A tryptophan lies in a strand of the target, an IRF tryptophan pentad repeat domain-containing protein from Annelida, with acidic and basic side chains close by. The binder is a nanobody of 113 residues. Nothing here is measured: every structure and every effect on binding is a computed prediction.

Target: MLLRPWLELHLETGDVPGLEWVDRSRSMFRILWKHRSKGNWTSLHGAVFVEWAKNTGRYSDNMDSRPNYAHLKTRLRCAINKAPDIEEVESLTNMRAYEPFKVYKFLPKPG

Starting binder: QVQLQESGGGLVQAGGSLRLSCAASGNILHENSRGWYRQAPGKEREFVAAIYLGGFAHYADSVKGRFTISRDNAKNTVYLQMNSLKPEDTAVYYCASLGSQYWGQGTQVTVSS

Structure prediction before any mutation:
Amino acid sequence: MLLRPWLELHLETGDVPGLEWVDRSRSMFRILWKHRSKGNWTSLHGAVFVEWAKNTGRYSDNMDSRPNYAHLKTRLRCAINKAPDIEEVESLTNMRAYEPFKVYKFLPKPG
Amino acid sequence: QVQLQESGGGLVQAGGSLRLSCAASGNILHENSRGWYRQAPGKEREFVAAIYLGGFAHYADSVKGRFTISRDNAKNTVYLQMNSLKPEDTAVYYCASLGSQYWGQGTQVTVSS
Repeated sequence: MLLRPWLELHLETGDVPGLEWVDRSRSMFRILWKHRSKGNWTSLHGAVFVEWAKNTGRYSDNMDSRPNYAHLKTRLRCAINKAPDIEEVESLTNMRAYEPFKVYKFLPKPG
Repeated sequence: QVQLQESGGGLVQAGGSLRLSCAASGNILHENSRGWYRQAPGKEREFVAAIYLGGFAHYADSVKGRFTISRDNAKNTVYLQMNSLKPEDTAVYYCASLGSQYWGQGTQVTVSS
């Protein structure tokens, strides 16, 4: 599944921890963005990155190895950076919060 | 515009139980993630538990197996059931909306030895 449809699906169903709408108009969403080295980090902080990796065929639940969460996070960041219809809302992003997060908005679909 | 109100704190003996409530009002989505944090005097505020959309929950290692987070969407309320309480659990407990960075005023929990 391509990135924007994938995000919209999981934002609508609410089945990925750390991926949520932040407004009632459903135009902006946040992704938890905590560094793996933080003392309060848990596997739920990496869930969005794992689920994206599963969607792209780069990860499966049947693997016994621990995920490289920094790498998976970088993959999602790169995918978002390449998306012409997704833009970070830096004024709402807060990497200094207790639960660091980035905020993004969907741009209007080409018409 | 969003208000979070904690309740249920108090004084309890070690080994006892308390249930904290976090009622939300205002323009907050029922599906928004909520968390509990705590701060003891002279220490940094630390994560305790969170409940996400879809019912996923996670806990700090220090509270796993003793604390349970749950939600009642009809009341727009999140609960923290705290069992087997220890003196080191003594703190002000804060509720937070994880998606919008709203915080309650806090409720004191004191666990006597």

Numbering runs sequentially along each chain, without an antibody scheme. Each variant is compared with the parent sequence, the best design up to that point. Target residues are labelled as such; all others are the binder's.

## Variant 1

G54→A/G99→H/S100→G alters CDR2 and CDR3 of a starting binder with no reliable placement on the target. These replacements presumably make the binder superior, and they are carried forward. A54 hydrogen-bonds backbone to backbone with target G14 and rests against target D15. H99 meets target L32, L44 and E99, while G100 makes no lasting contact. The added side chains may anchor both loops, though their contributions cannot be separated.

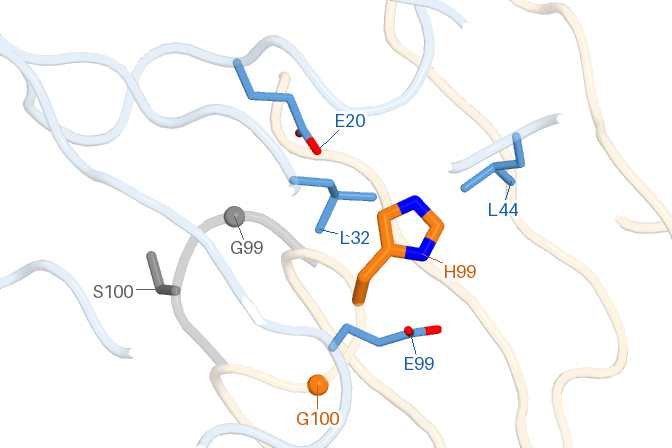
G99→H/S100→G near target L32, L44 and E99, with the old binder overlaid on the new pose, old side chains gray, new ones orange and target residues blue. In every panel, a dashed line is a polar contact in that particular model; the description keeps to bonds found in a majority of the models.

## Variant 2

N32→Y/L53→R/Q101→Y spans all three CDRs. N32 hydrogen-bonds to the backbone of target W21, L53 touches target G14, and Q101 hydrogen-bonds to target R30. The combination is predicted to be roughly binding-neutral and is not kept. R53 bonds to the backbone of target L11 and E12, and Y101 lies against target R30 and F101. However, Y32 only grazes the target and L29 loses contacts, so gains and losses may cancel.

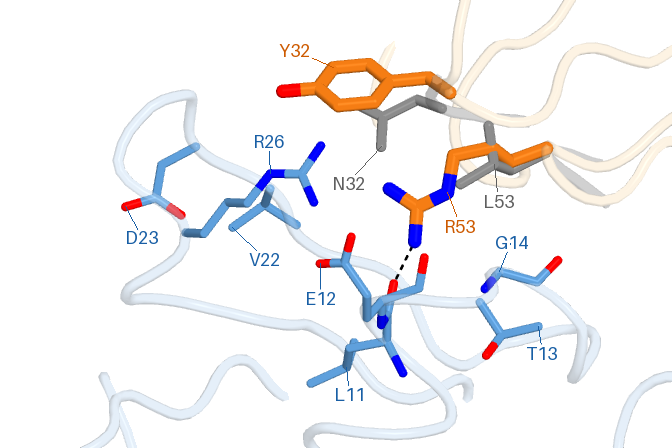
L53→R and N32→Y near target E12, G14, D23 and R26.

## Variant 3

L53→R alone replaces the leucine against target G14. Its predicted effect on binding is strongly negative, and no reliable pose remains. The positive charge of nearby target R26 may contribute, but variant 2 tolerates the same arginine, so context evidently matters.

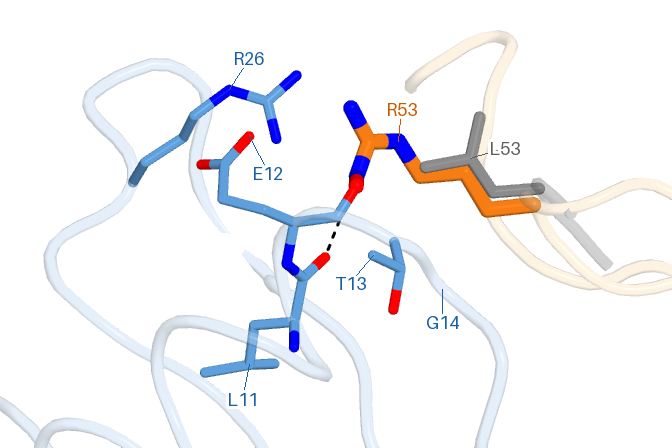
L53→R near target E12, G14 and R26.

## Variant 4

E31→T/Y52→W/L53→I replaces a salt-bridge partner of target R26 and the residues against target P17 and G14. The variant is expected to engage the target far less strongly than the parent sequence, and its placement is uncertain. Lost charge pairing or a poor fit of the larger ring could be responsible.

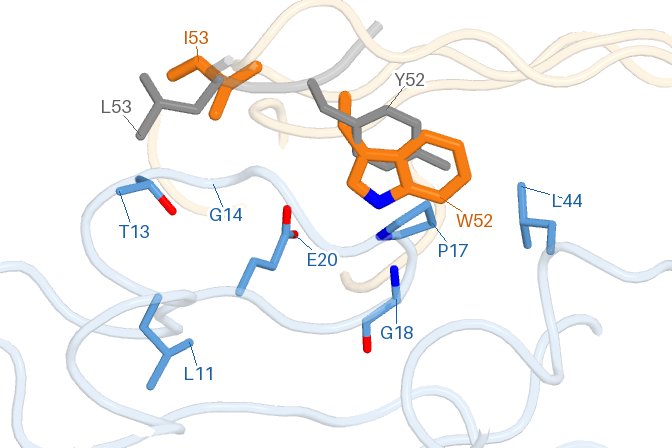
Y52→W and L53→I near target G14 and P17.

## Variant 5

In I28→K/S33→N/F56→Y, I28 brushes target R24, S33 hydrogen-bonds to target E20 through backbone and side chain, and F56 covers target D15 and P17. The replacements presumably make the binder far inferior, with no dependable pose. Asparagine may not reproduce serine's compact bonding geometry, and lysine may repel target R24.

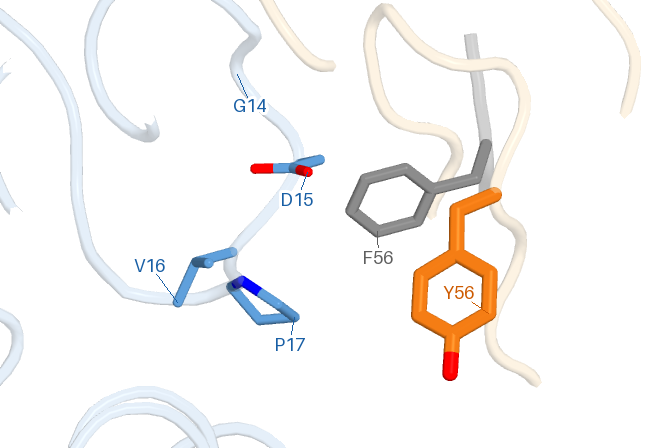
F56→Y near target D15 and P17.

## Variant 6

L29→P/L98→I/H99→R changes three packing residues. L29 lies along target W21 to R24, L98 contacts target E20 and R30, and H99 meets target L32, L44 and E99. The set is predicted to hinder binding severely, leaving the pose unresolved. Proline may distort CDR1, or arginine may suit the target's leucines poorly.

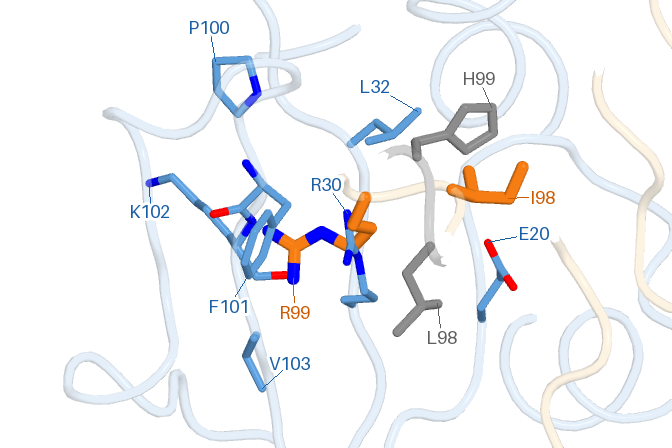
H99→R and L98→I near target E20, R30 and L32, overlaid on the earlier pose.

## Variant 7

Q101→Y replaces the CDR3 glutamine that hydrogen-bonds to target R30. The computed effect on binding is negative, and the pose becomes doubtful. That bond may matter in this parent sequence, although the accompanying replacements in variant 2 apparently compensate for its loss.

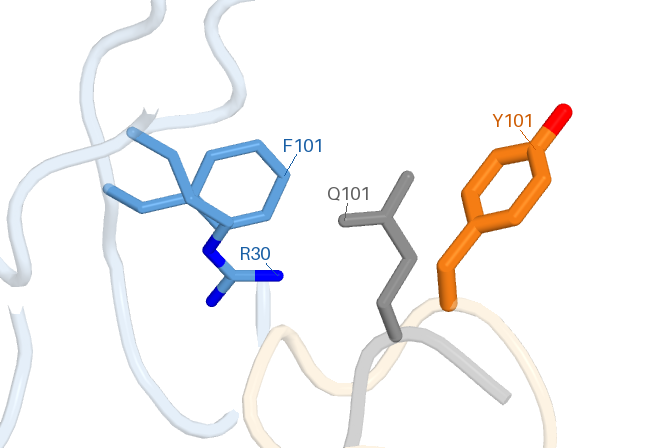
Q101→Y near target R30 and F101, overlaid on the earlier pose.

## Variant 8

In G26→Y/Y52→V/L53→D, G26 has no lasting contact, while Y52 and L53 touch target P17 and G14. The variant is predicted to engage the target much less strongly, without a settled pose. Aromatic rings stack well on proline, and valine probably cannot supply that surface.

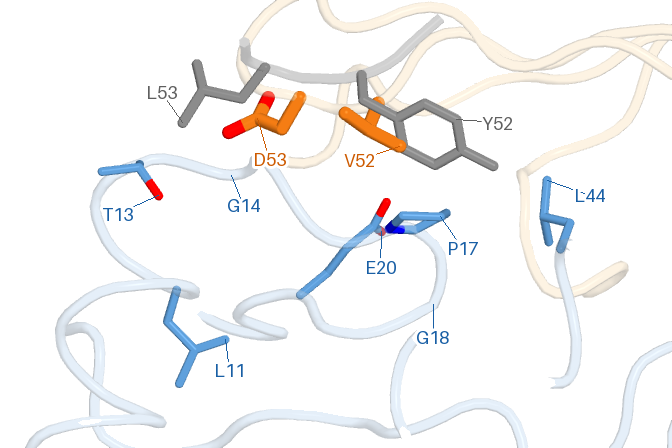
Y52→V and L53→D near target G14 and P17.

## Variant 9

N32→I/S33→R/L98→D replaces residues that hydrogen-bond to target W21, E20 and R30, respectively. It presumably makes the binder far inferior, and no convincing pose emerges. Arginine may crowd the space serine fills, and aspartate may repel target E20.

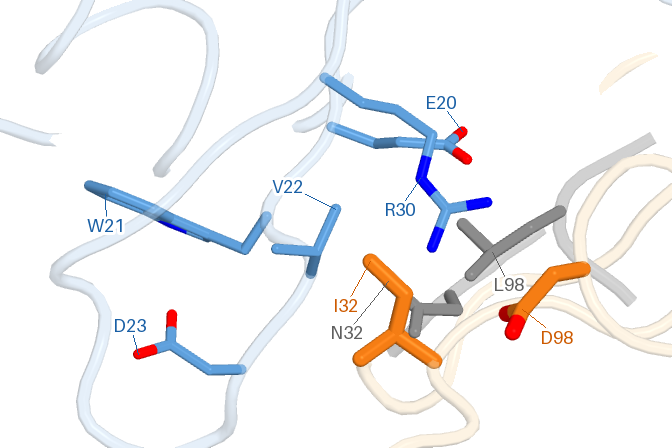
L98→D and N32→I near target E20, W21 and R30.

## Variant 10

N27→M replaces a CDR1 asparagine hydrogen-bonded to target R24. It is modelled as about binding-neutral and is not adopted. Methionine only skims that arginine, suggesting that the bond is dispensable.

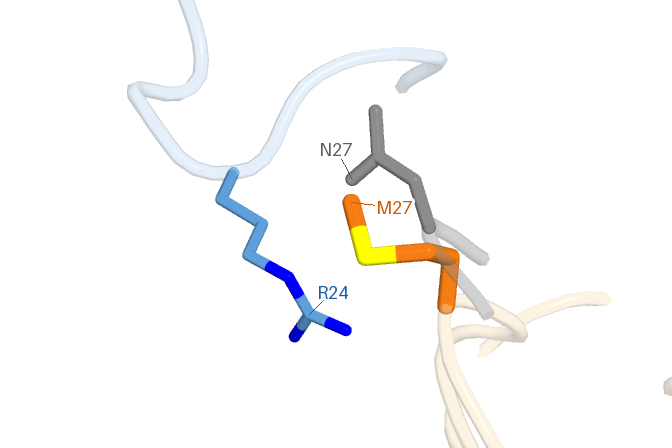
N27→M beside target R24.

## Variant 11

In A54→H/H58→I/H99→Y, A54 sits against target G14 and D15, H58 touches target L44, and H99 meets target L32, L44 and E99. The predicted effect on binding is negative, with no trustworthy pose. Histidine may be too large at 54, or changing both histidines beside target L44 may spoil the packing.

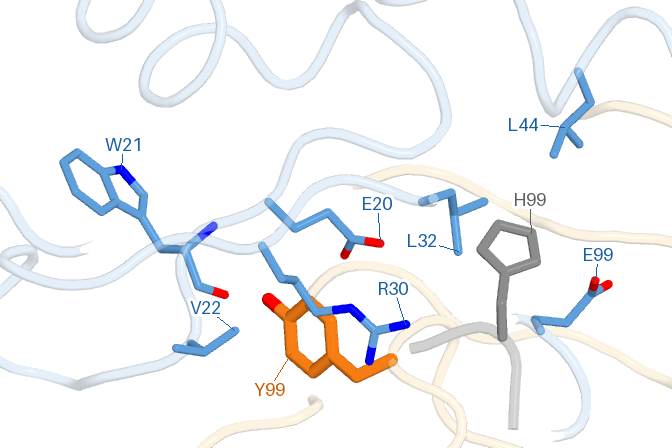
H99→Y near target L32, L44 and E99, overlaid on the earlier pose.

## Variant 12

L29→Y/S33→D/L98→A alters the residues along target E20 to R24, with L98 also contacting target R30. The variant is expected to engage the target far less strongly and cannot be placed reliably. Aspartate at 33 would face the like charge of target E20, while alanine at 98 would offer little packing surface.

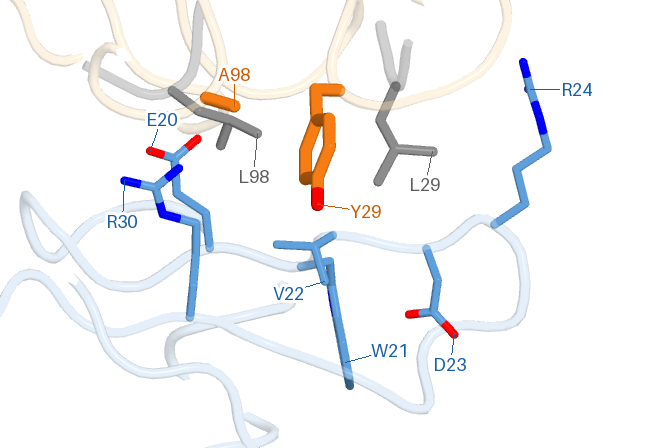
L29→Y and L98→A near target E20 to R24 and R30, overlaid on the earlier pose.

## Variant 13

L29→T/E31→Y/Y52→R replaces the leucine along target W21 to R24, the glutamate paired with target R26 and the ring on target P17. It presumably makes the binder inferior, and the pose is uncertain. Any of these lost contacts could account for the decline.

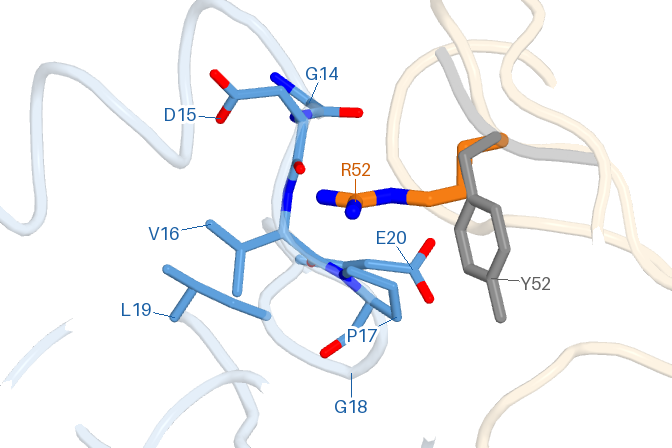
Y52→R near target P17 and E20, overlaid on the earlier pose.

## Variant 14

L53→R/F56→N/L98→Q exchanges three hydrophobic residues for polar ones. L53 touches target G14, F56 covers target D15 and P17, and L98 contacts target E20 and R30. The set is predicted to help binding greatly and becomes the parent sequence.

R53 forms a salt bridge with target E12 and hydrogen-bonds to the backbone of target E12 and G14, despite the nearby target R26. N56 bonds to the backbone of target D15. Q98 retains the backbone bond to target R30 and adds one to the backbone of target W21, while Q101 loses its bond. Exposed target backbone seems to reward polar partners. Since L53→R alone is unfavorable, the gain appears to need at least one of its companions.

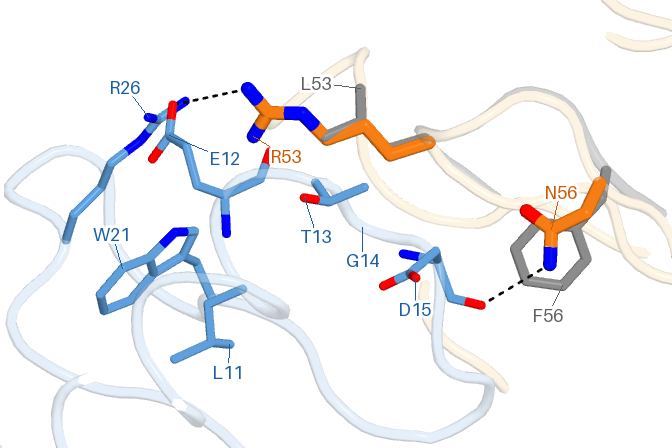
L53→R and F56→N near target E12, G14, D15 and R26.

## Variant 15

N32→D/R53→G/N56→L replaces the residues bonded to the backbone of target W21, E12 and D15, with R53 also supplying a salt bridge. The computed effect on binding is strongly negative, and the pose is no longer credible. Removing both polar CDR2 side chains is a plausible cause.

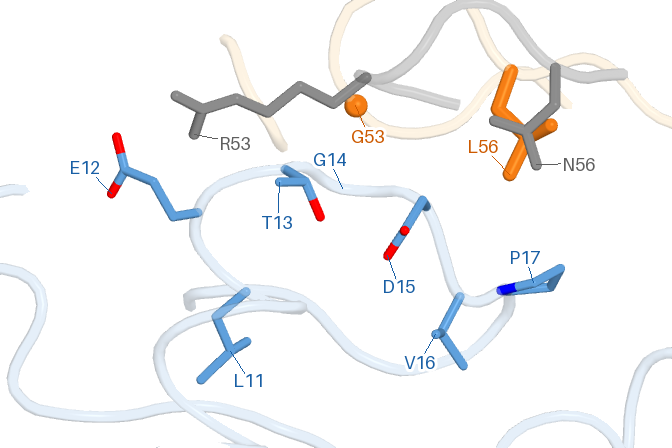
R53→G and N56→L near target E12, G14 and D15.

## Variant 16

N32→D alone replaces the asparagine that touches target E20 and bonds to the backbone of target W21. The variant is predicted to engage the target about as strongly as the parent sequence, which stays. D32 gains a salt bridge with target R24, while R53 loses its own with target E12. This apparently even trade points to the CDR2 replacements as the trouble in variant 15.

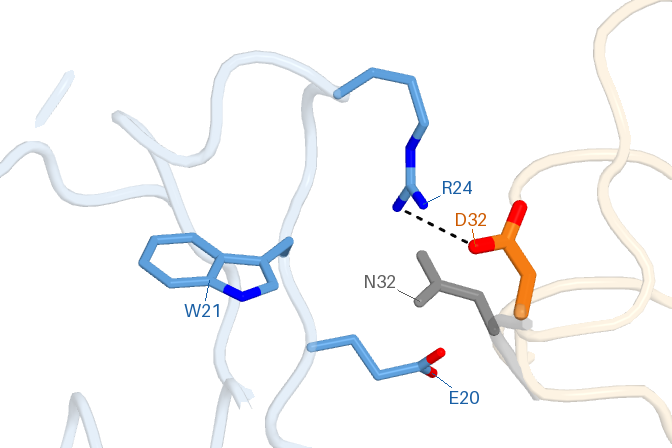
N32→D near target E20, W21 and R24.

## Variant 17

Y52→R alone replaces the CDR2 ring resting on target P17. It presumably makes the binder far inferior, leaving no reliable pose. A flexible, charged chain is probably a poor substitute for tyrosine against proline, consistent with the earlier variants at 52.

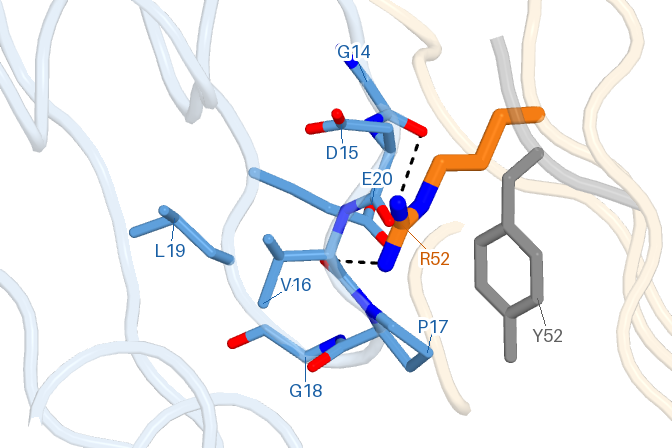
Y52→R near target D15, P17 and E20.

## Variant 18

In I28→T/N56→I/Q101→L, the backbone of I28 bonds to target R24, N56 bonds to the backbone of target D15, and Q101 grazes target R30 and F101. The set is modelled as roughly binding-neutral and is not retained. T28 brushes target R24, I56 and L101 lean on target D15 and R30, and R53 loses its salt bridge. Packing may offset the lost polar contacts.

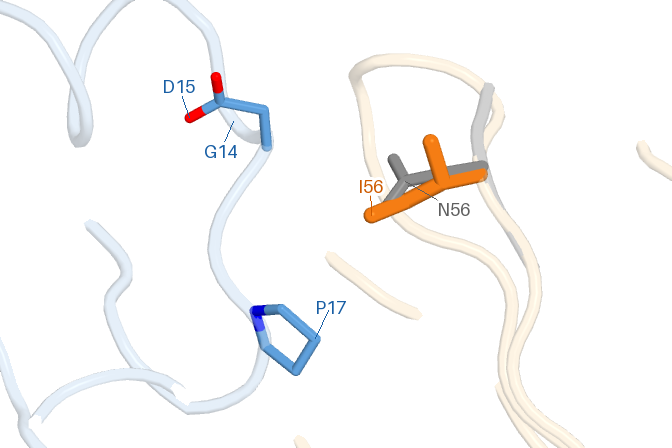
N56→I near target G14, D15 and P17.

## Variant 19

N32→Y replaces the asparagine contacting target E20 and the backbone of target W21. The predicted effect on binding is positive, and the replacement is kept. Y32 lies against target D23 and bonds to the backbone of target R24, while Q98 gains a bond to the backbone of target V22. The same tyrosine makes only glancing contact in variant 2, so its benefit may depend on the surrounding replacements.

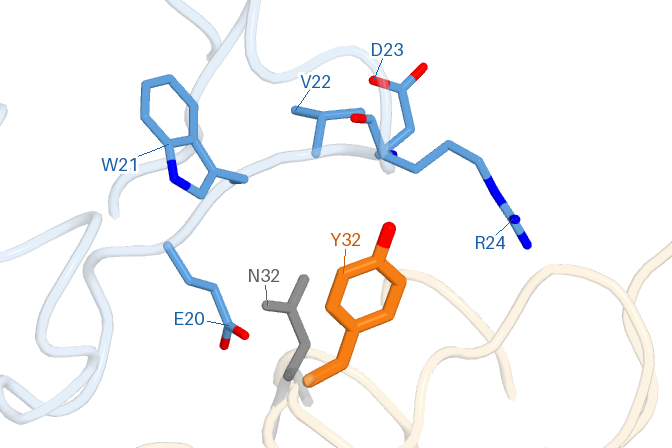
N32→Y along target E20 to R24.

## What the target asks of a binder

Variant 19 is the best design overall, with a confidently modelled interface and far better predicted binding than the starting sequence.

Final binder: QVQLQESGGGLVQAGGSLRLSCAASGNILHEYSRGWYRQAPGKEREFVAAIYRAGNAHYADSVKGRFTISRDNAKNTVYLQMNSLKPEDTAVYYCASQHGQYWGQGTQVTVSS

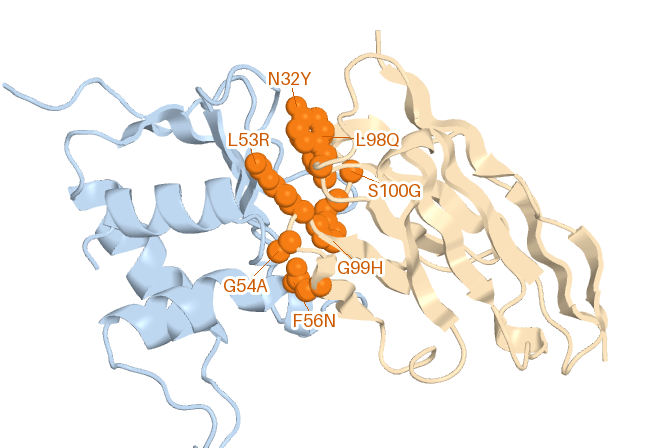
The final complex, with the target pale blue, the binder pale orange and side chains that differ from the start as orange spheres.

The predictions favor hydrogen bonds to the target's backbone, supported by close packing. Along target E12 to P17, they favor tyrosine at 52, arginine at 53, a small alanine at 54 and asparagine at 56, where isoleucine also seems tolerable. Along target E20 to R24, they favor leucine at 29, tyrosine at 32, a compact serine at 33 and glutamine at 98. H58 and H99 cover target L44, while framework residues Y37, R45, F47 and W103 extend the interface to target N40, L44, Y98 and E99.

The models argue against arginine at 52, and against arginine at 53 or tyrosine at 101 introduced alone into the early parent sequence. Replacing L29, E31 or S33 also looks risky, though each is tested only in combination. Above all, the predictions favor judging a side chain together with the rest of the interface.